The target is an ethanolamine utilization protein from Hypocreomycetidae.

Target sequence: MPFTHKSQAVSKNQPAMDGSTNAFGGDVVSTSDVGSSNPISAGFFRIEKGEPCVFTYEFDEAKYFTEGQCQVEDETGAKVVAKAGDVMLFTKGSTISFSTDTYALAFFCDQRAKL

Starting nanobody, numbered sequentially along the chain: DVQLVESGGGLVQAGGSLRLSCAASGFTVGSVRNYWGRQAPGKGREWVSDIWGTNDIKYYASSVKGRFTISRDNAKNTLYLQMNNLKPEDTALYYCVKVTTVTSFSQEKVWGQGTQVTVSS

A model of the two together, with the target as the first chain:
């Protein structure tokens, strides 16, 4: 099949991230499933009020924020508040902090095999 | 091989101050994310303060902001928590944590044994 369809995926695919009390995420679709040598994996990320989620990228990622607001800060201290409708791009080698006083929900697409 | 050893806890009256230390071995504190957590009697673990990045980016739980200061000394491989204006609700076992990212959806945490802080009225 040339495409995959996952209806209502956002409600079913935000498992708790291991080692976190307030971050949730999981892959929904991946070209790993069809043997791609340069796979992409996409899904949803949710973060609630609490400890920051700090992540060092070993791959490129695009994020589209669908709900809420998220403070996004890099190692230099550069900071934005991402909101619904915003797109962000994170490149391999960067370390990024995600935090919020409320919550945020984002769709992501990563250049990596599914997890 | 990885160890985190906390010290500096004790009994203090409300309004007092303490400085906690976390001596690390088996890794470099400046190369990873570290945080202080605490656990009050009969309660779950609570994240308190976080430090990461080469510019020592710092975060604080709202309950301690303005009273606690996290820092680290990379030459001594030691993490610190300066606690001022202590309150009885700050009474807890305080521990430091090394955090590494394992996957996009998981983190590995290594915990110290903790140091007891008791704040009397």
């Amino acid at each position: 099949m040339p495409f995959t369809h996952k209806s209502q995926a956002v409600s079913k695919n935000q498992p708790a991230m291991d080692g976190s009390t307030n971050a949730f995420g999981g892959d929904v679709v991946s070209t790993s499933d069809v043997g791609s040598s340069n796979p992409i994996s996409a899904g949803f990320f949710r973060i609630e009020k609490g400890e920051p989620c700090v992540f060092t990228y070993e791959f490129d990622e695009a994020k589209y924020f669908t709900e809420g607001q998220c403070q996004v800060e890099d190692e230099t201290g550069a900071k934005v508040v991402a909101k619904a409708g915003d797109v962000m791009l994170f490149t391999k080698g960067s370390t990024i902090s995600f935090s919020t006083d409320t919550y945020a929900l984002a769709f992501f697409c990563d250049q990596r095999a599914k997890l | 091989d990885v160890q985190l050893v906390e010290s500096g806890g004790g009994l203090v009256q409300a309004g007092g101050s303490l400085r906690l230390s976390c001596a690390a071995s088996g890794f470099t504190v400046g190369s990873v994310r570290n945080y202080w957590g605490r656990q009050a009697p009969g309660k779950g673990r609570e994240w308190v303060s976080d430090i990461w990045g080469t510019n020592d980016i710092k975060y604080y739980a709202s309950s301690v902001k303005g009273r606690f200061t996290i820092s680290r000394d990379n030459a001594k491989n030691t993490l610190y928590l300066q606690m001022n204006n202590l309150k009885p609700e700050d009474t807890a076992l305080y521990y430091c944590v090394k955090v590494t990212t394992v996957t996009s959806f998981s983190q590995e945490k290594v915990w110290g044994q903790g140091t007891q802080v008791t704040v009397s009225s």

All structures and outcomes described here are computed predictions rather than measurements, and real binding may differ.

The first candidate carries Lys109→Asp in the nanobody's CDR3, and predicted binding is greatly reduced relative to the starting design. Lys109 forms a salt bridge with target Glu51 and lies against target Gly19, hydrogen bonding to its backbone. With aspartate, the model finds no reliable way to dock the nanobody, probably because attraction to Glu51 turns into repulsion. The starting design remains the current lead.

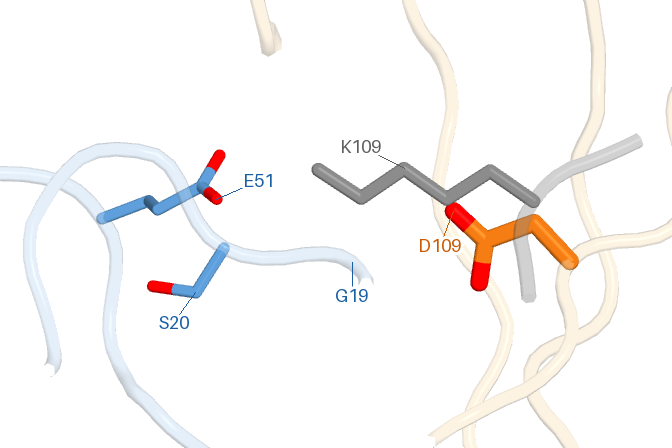
Lys109→Asp, with the old side chain in gray, the new one in orange, and target Gly19, Ser20 and Glu51 in blue. Throughout, dashed lines are the polar contacts of just the one model drawn; the text goes by what most predictions agree on, which may be fewer bonds.

Thr103→Asn, also in CDR3, is predicted to stabilize the complex. Both side chains rest against target Leu115, and nearby the binder's Ser106 loses its contact with target Asp18, so the contacts do not explain the gain. This candidate becomes the current lead, and Asn103 is carried forward.

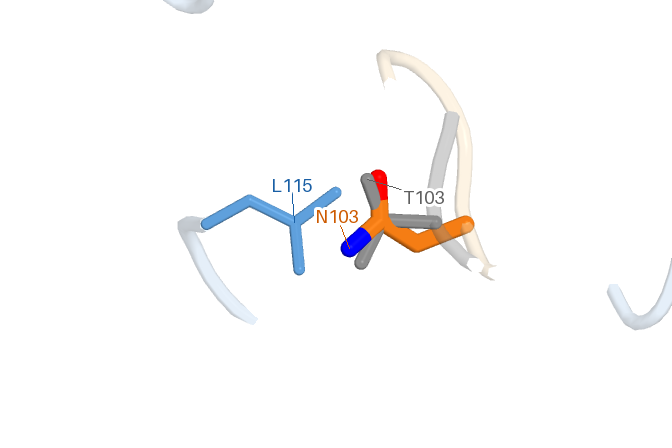
Thr103→Asn beside target Leu115.

With Ser104→Glu at the next CDR3 position, predicted binding is essentially unchanged. Serine hydrogen bonds to target Arg112, whereas glutamate forms a salt bridge with it and also touches target Phe55. However, the new carboxylate sits close to target Glu61 and Asp110, and their repulsion may cancel the benefit. The current lead keeps serine.

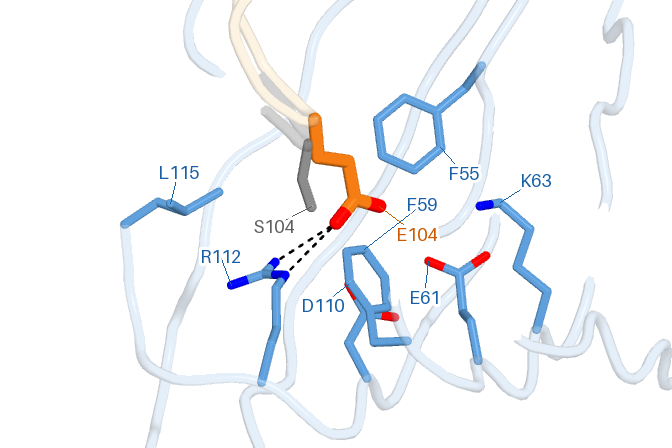
Ser104→Glu among target Phe55, Glu61, Asp110 and Arg112.

The CDR3 mutation Phe105→Leu makes the nanobody far less likely to bind, by the model. Phe105 nestles among target Met17, Gly25, Gly26, Asp27, Phe108, Arg112 and Leu115, while its backbone hydrogen bonds to that of target Asp18. The leucine candidate cannot be placed with confidence and is set aside. Hydrophobic character alone seems insufficient at a site that accommodates a broad, flat ring.

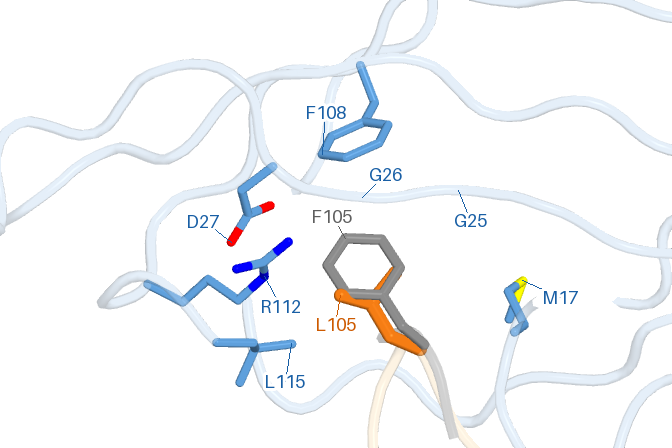
Phe105→Leu with target Met17, Gly25, Gly26, Phe108 and Leu115.

Phe105→Pro, at the same position, is predicted to destabilize the complex severely. Again no dependable bound structure emerges. Proline lacks both the reach of the phenyl ring and a backbone amide hydrogen, and it restricts the loop's shape, so it could disturb the packing and the backbone pairing together. Phenylalanine stays.

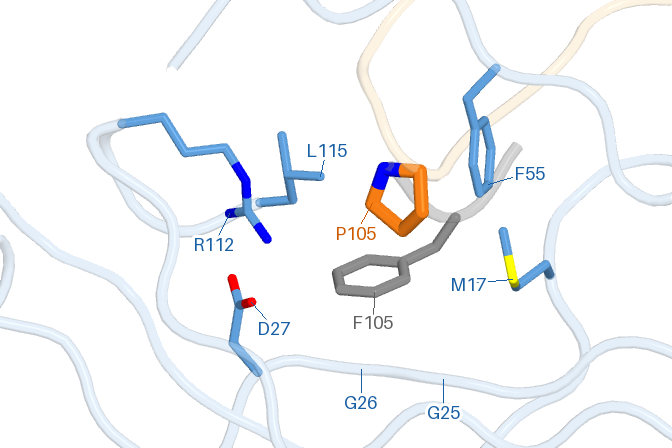
Phe105→Pro with target Met17, Asp27, Phe55 and Arg112.

In CDR1, Arg33→Gly gives a candidate that is far inferior by the score. The arginine makes a salt bridge with target Glu51, hydrogen bonds to the backbone of target Pro52 and leans on target Val54. Glycine has no side chain to do any of these jobs, which probably explains why the model no longer settles on a binding arrangement.

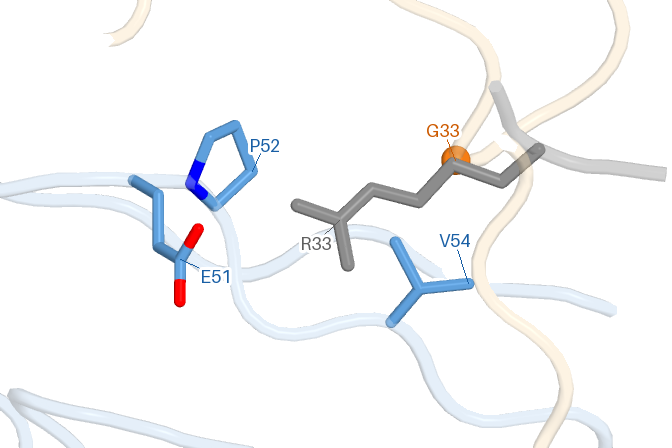
Arg33→Gly opposite target Glu51, Pro52 and Val54.

Predicted binding is sharply reduced by Ile57→His in CDR2. Isoleucine lies against target Glu73 and Glu75. Histidine keeps the Glu73 contact and adds a hydrogen bond to it, but lets go of Glu75, and the binder's Asp50 loses contact with target Pro52. Glutamates have nonpolar stems as well as charged tips, and a compact aliphatic side chain may fit against these better than a polar ring does.

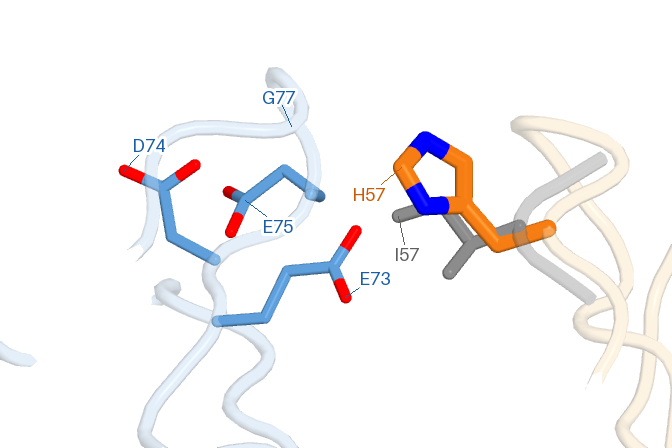
Ile57→His near target Glu73, Asp74 and Glu75.

Back in CDR3, Ser104→Trp is inferior to the current lead by the score. The indole packs against target Phe55 and Tyr57, but the hydrogen bond to target Arg112 disappears, as does one from the binder's Gln107 to the backbone of target Val54. The added packing apparently does not repay the loss of a polar partner for Arg112.

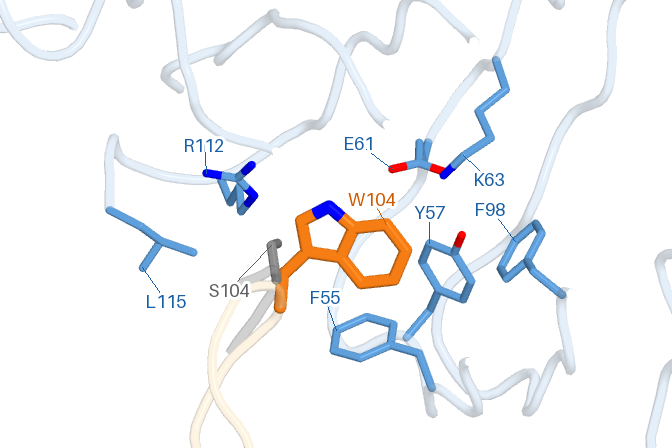
Ser104→Trp with target Phe55, Tyr57 and Arg112.

A candidate with Arg33→Asn in CDR1 is much less likely to bind, by the model. No credible docked structure is found to replace the one in which arginine engages target Glu51, Pro52 and Val54. Asparagine can form hydrogen bonds but is short and neutral. Taken with the glycine result, this suggests that the position needs length, positive charge or both.

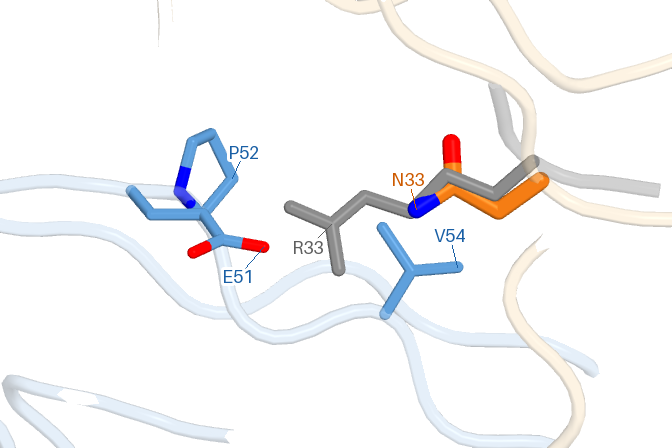
Arg33→Asn facing target Glu51, Pro52 and Val54.

Thr101→Gln in CDR3 improves predicted binding. Glutamine preserves threonine's contact with target Phe55 and adds a hydrogen bond to the backbone of target Thr56. Its greater length may let the amide reach this strand while the rest of the nanobody stays comfortably seated. Gln101 joins Asn103 in the current lead.

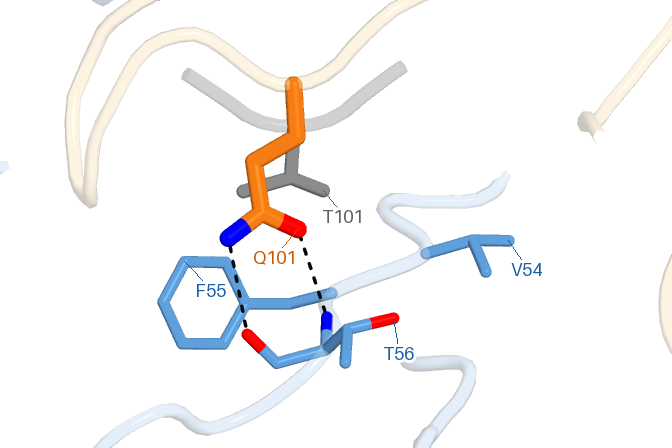
Thr101→Gln alongside target Val54, Phe55 and Thr56.

Further along CDR3, Gln107→Phe is superior by the score. The backbone hydrogen bond with target Asp18 persists, and the ring now packs against target Met17, Gly19 and Cys53. In the preceding lead this position is held only through its backbone, so covering this largely nonpolar patch is the likely source of the gain. The current lead now carries Thr101→Gln/Thr103→Asn/Gln107→Phe.

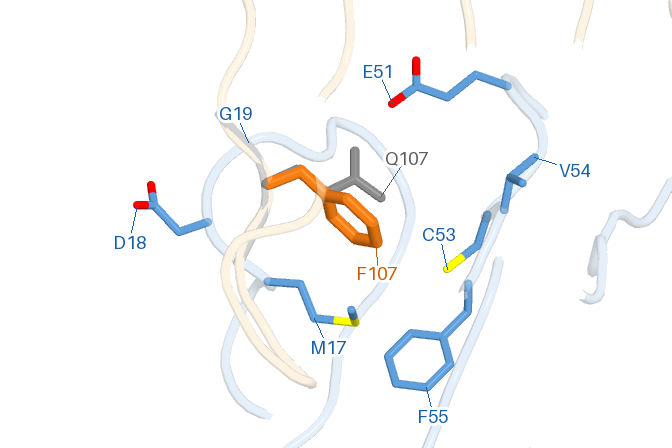
Gln107→Phe with target Met17, Asp18, Gly19 and Cys53.

On this background, the CDR3 mutation Lys109→Asn is predicted to destabilize the complex. Asparagine still hydrogen bonds to the backbone of target Gly19, but the salt bridge with target Glu51 is gone, and the binder's Asp50 now lies close to that same negative charge. Lysine's positive charge therefore appears to matter beyond its hydrogen bond.

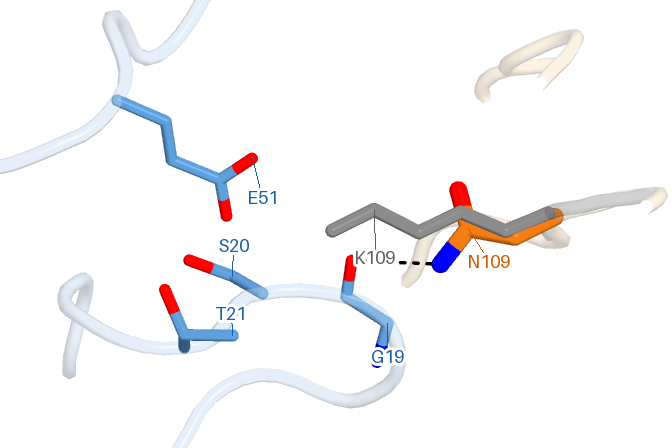
Lys109→Asn near target Gly19, Thr21 and Glu51.

Predicted binding is reduced when CDR3 carries Phe107→Leu. Leucine retains the backbone bond with target Asp18 and the contact with Gly19, but falls short of target Met17 and Cys53. This supports the inference that the ring earns its place by spanning the whole patch, and Phe107 is retained.

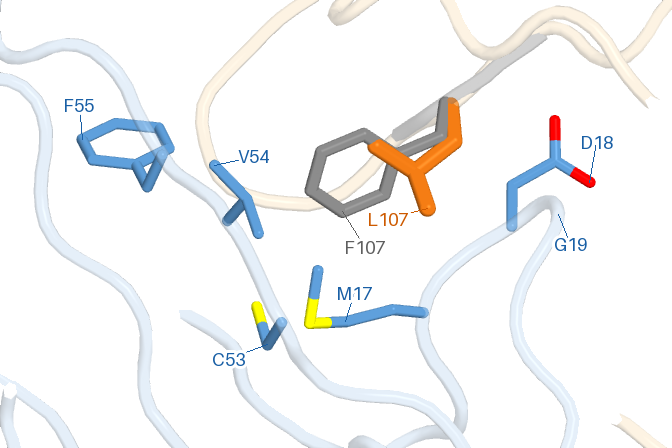
Phe107→Leu beside target Met17, Asp18, Gly19 and Cys53.

Ser104→Gly, in the same loop, leaves the nanobody less likely to bind, by the model. In the current lead, serine touches target Phe55 and hydrogen bonds to target Arg112. Glycine only grazes target Met17, Phe55 and Leu115. The binder's Asn103 also loses its hold on Leu115, although its Gln101 gains packing against target Thr56. As with tryptophan, leaving Arg112 without this partner seems costly, and a more flexible loop may add to the penalty.

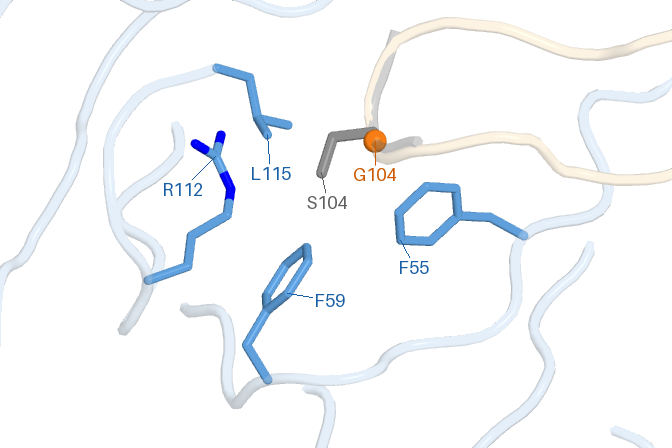
Ser104→Gly with target Phe55, Phe59, Arg112 and Leu115.

Gln101→Asn shortens a CDR3 side chain by one methylene and is far inferior by the score. Local contacts do not explain this, since asparagine also touches target Phe55 and bonds to the Thr56 backbone. Elsewhere, the binder's Arg33 loses its hydrogen bond to target Pro52, the binder's Tyr59 loses packing against target Ser97, and CDR2 rearranges its hydrogen bonds around target Glu75 and Thr76. Perhaps the shorter amide reaches Thr56 only by shifting the nanobody.

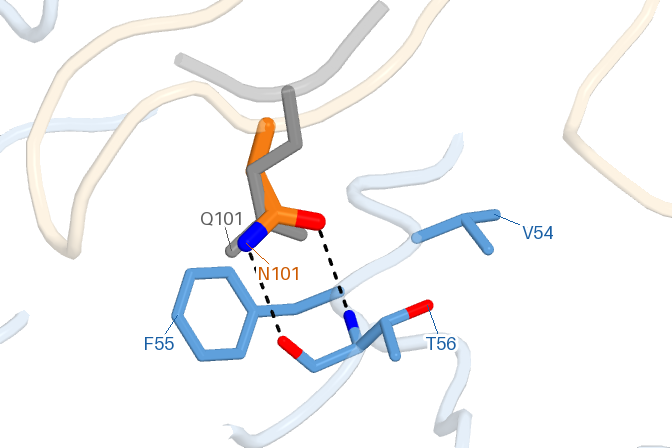
Gln101→Asn alongside target Val54, Phe55 and Thr56.

Lys109→Asp, now made in the CDR3 of the current lead, is predicted to destabilize the complex greatly. Aspartate merely brushes target Gly19, with neither the hydrogen bond to its backbone nor the salt bridge to target Glu51. The order at this position, positive above neutral above negative, is what one would expect opposite a glutamate.

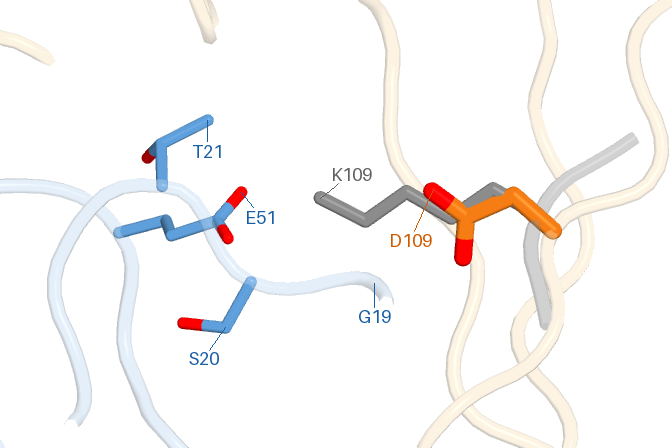
Lys109→Asp with target Gly19, Ser20, Thr21 and Glu51.

With Phe105→Asp in CDR3, predicted binding is drastically reduced. Of phenylalanine's many interactions, only the backbone bond with target Asp18 and the contact with target Leu115 survive. Neighboring CDR3 residues gain some contacts and lose others. A small, charged group probably leaves the pocket underfilled and is costly to strip of water.

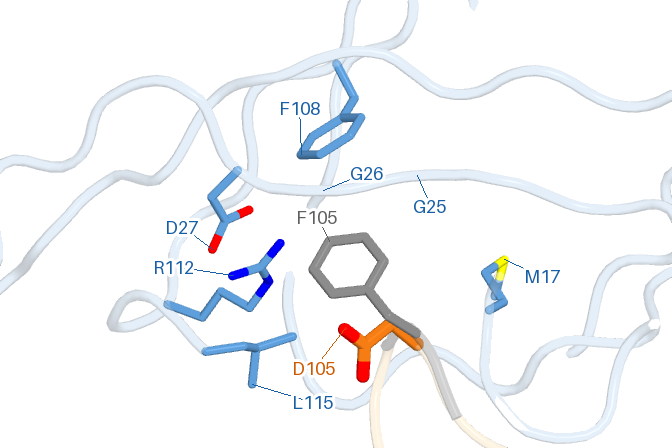
Phe105→Asp among target Met17, Asp27, Phe108, Arg112 and Leu115.

The CDR2 candidate Ile57→Tyr is far less likely to bind, by the model. Tyrosine keeps the contacts with target Glu73 and Glu75, reaches Gly77, and hydrogen bonds to the target backbone at Glu75, Thr76 and Gly77. Among other shifts, the binder's Asn55 loses its bond to target Glu75, and the binder's Tyr59 no longer packs against target Ser97. The contacts alone do not account for so large a drop, but as with histidine, a ring here may unsettle its neighbors.

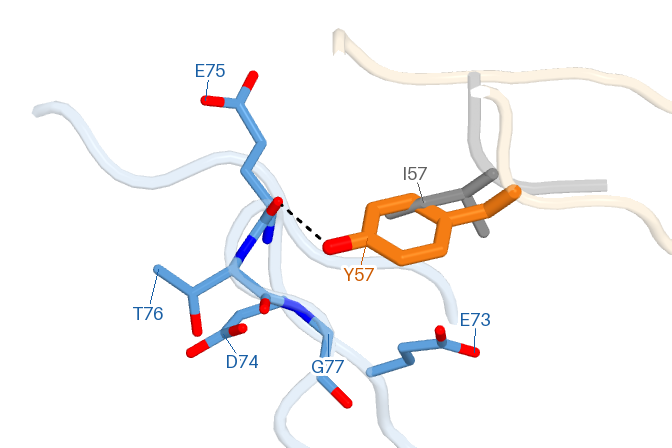
Ile57→Tyr near target Glu73, Glu75, Thr76 and Gly77.

Tyr59→Trp, also in CDR2, is inferior by the score. Tyrosine rests on target Pro52 and Ser97 and hydrogen bonds to both Glu73 and Ser97. Tryptophan keeps the Pro52 contact and the Glu73 bond and packs against target Gln71 and Glu73, but gives up Ser97 entirely. Packing increases around target Glu51, while the binder's Asp50 parts from target Pro52 and its Phe107 from target Met17 and Gly19. Tyrosine's bridging hydroxyl and smaller ring seem to suit this site better.

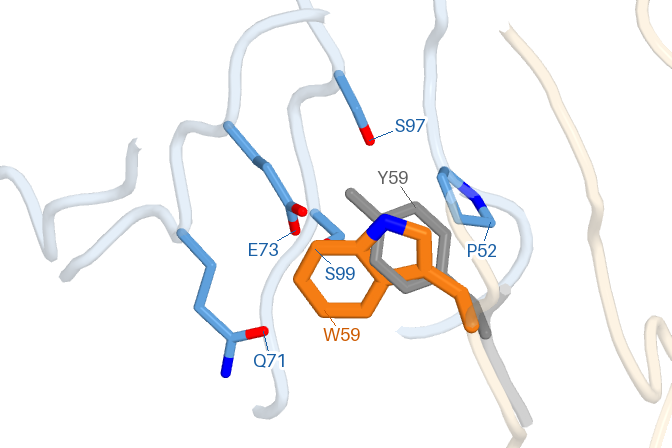
Tyr59→Trp with target Pro52, Gln71, Glu73 and Ser97.

The best design overall is Thr101→Gln/Thr103→Asn/Gln107→Phe. Its predicted binding is greatly improved over the start, and its interface is modelled with confidence.

Final sequence: DVQLVESGGGLVQAGGSLRLSCAASGFTVGSVRNYWGRQAPGKGREWVSDIWGTNDIKYYASSVKGRFTISRDNAKNTLYLQMNNLKPEDTALYYCVKVTQVNSFSFEKVWGQGTQVTVSS

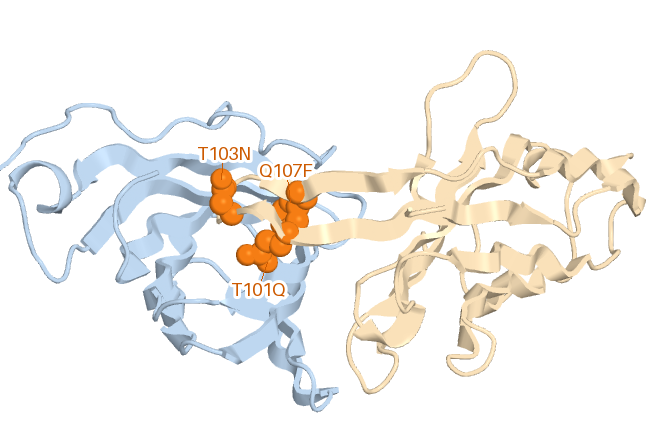
The whole final complex, with the target in pale blue, the nanobody in pale orange, and its Gln101, Asn103 and Phe107 side chains as orange spheres.

Against this target, the predictions favor a CDR3 with aromatic rings at binder positions 105 and 107, the first filling the pocket lined by target Met17, Phe108 and Leu115, the second covering Met17, Gly19 and Cys53. They also favor long, positive side chains at binder positions 33 and 109, both paired with target Glu51. The preferred supporting residues in CDR3 are glutamine at 101 to reach target Thr56, asparagine over threonine at 103, and a polar partner for target Arg112 at 104, where serine and glutamate fare about equally. In CDR2, the model prefers a compact isoleucine at 57 and a tyrosine at 59 that links target Glu73 and Ser97.

The same predictions argue against replacing either phenylalanine with a smaller side chain, removing or reversing the positive charge facing target Glu51, shortening Gln101, putting glycine or tryptophan at 104, and introducing bulkier rings at 57 or 59. An added hydrogen bond or contact does not by itself improve predicted binding, so each must be weighed against what the rest of the interface gives up.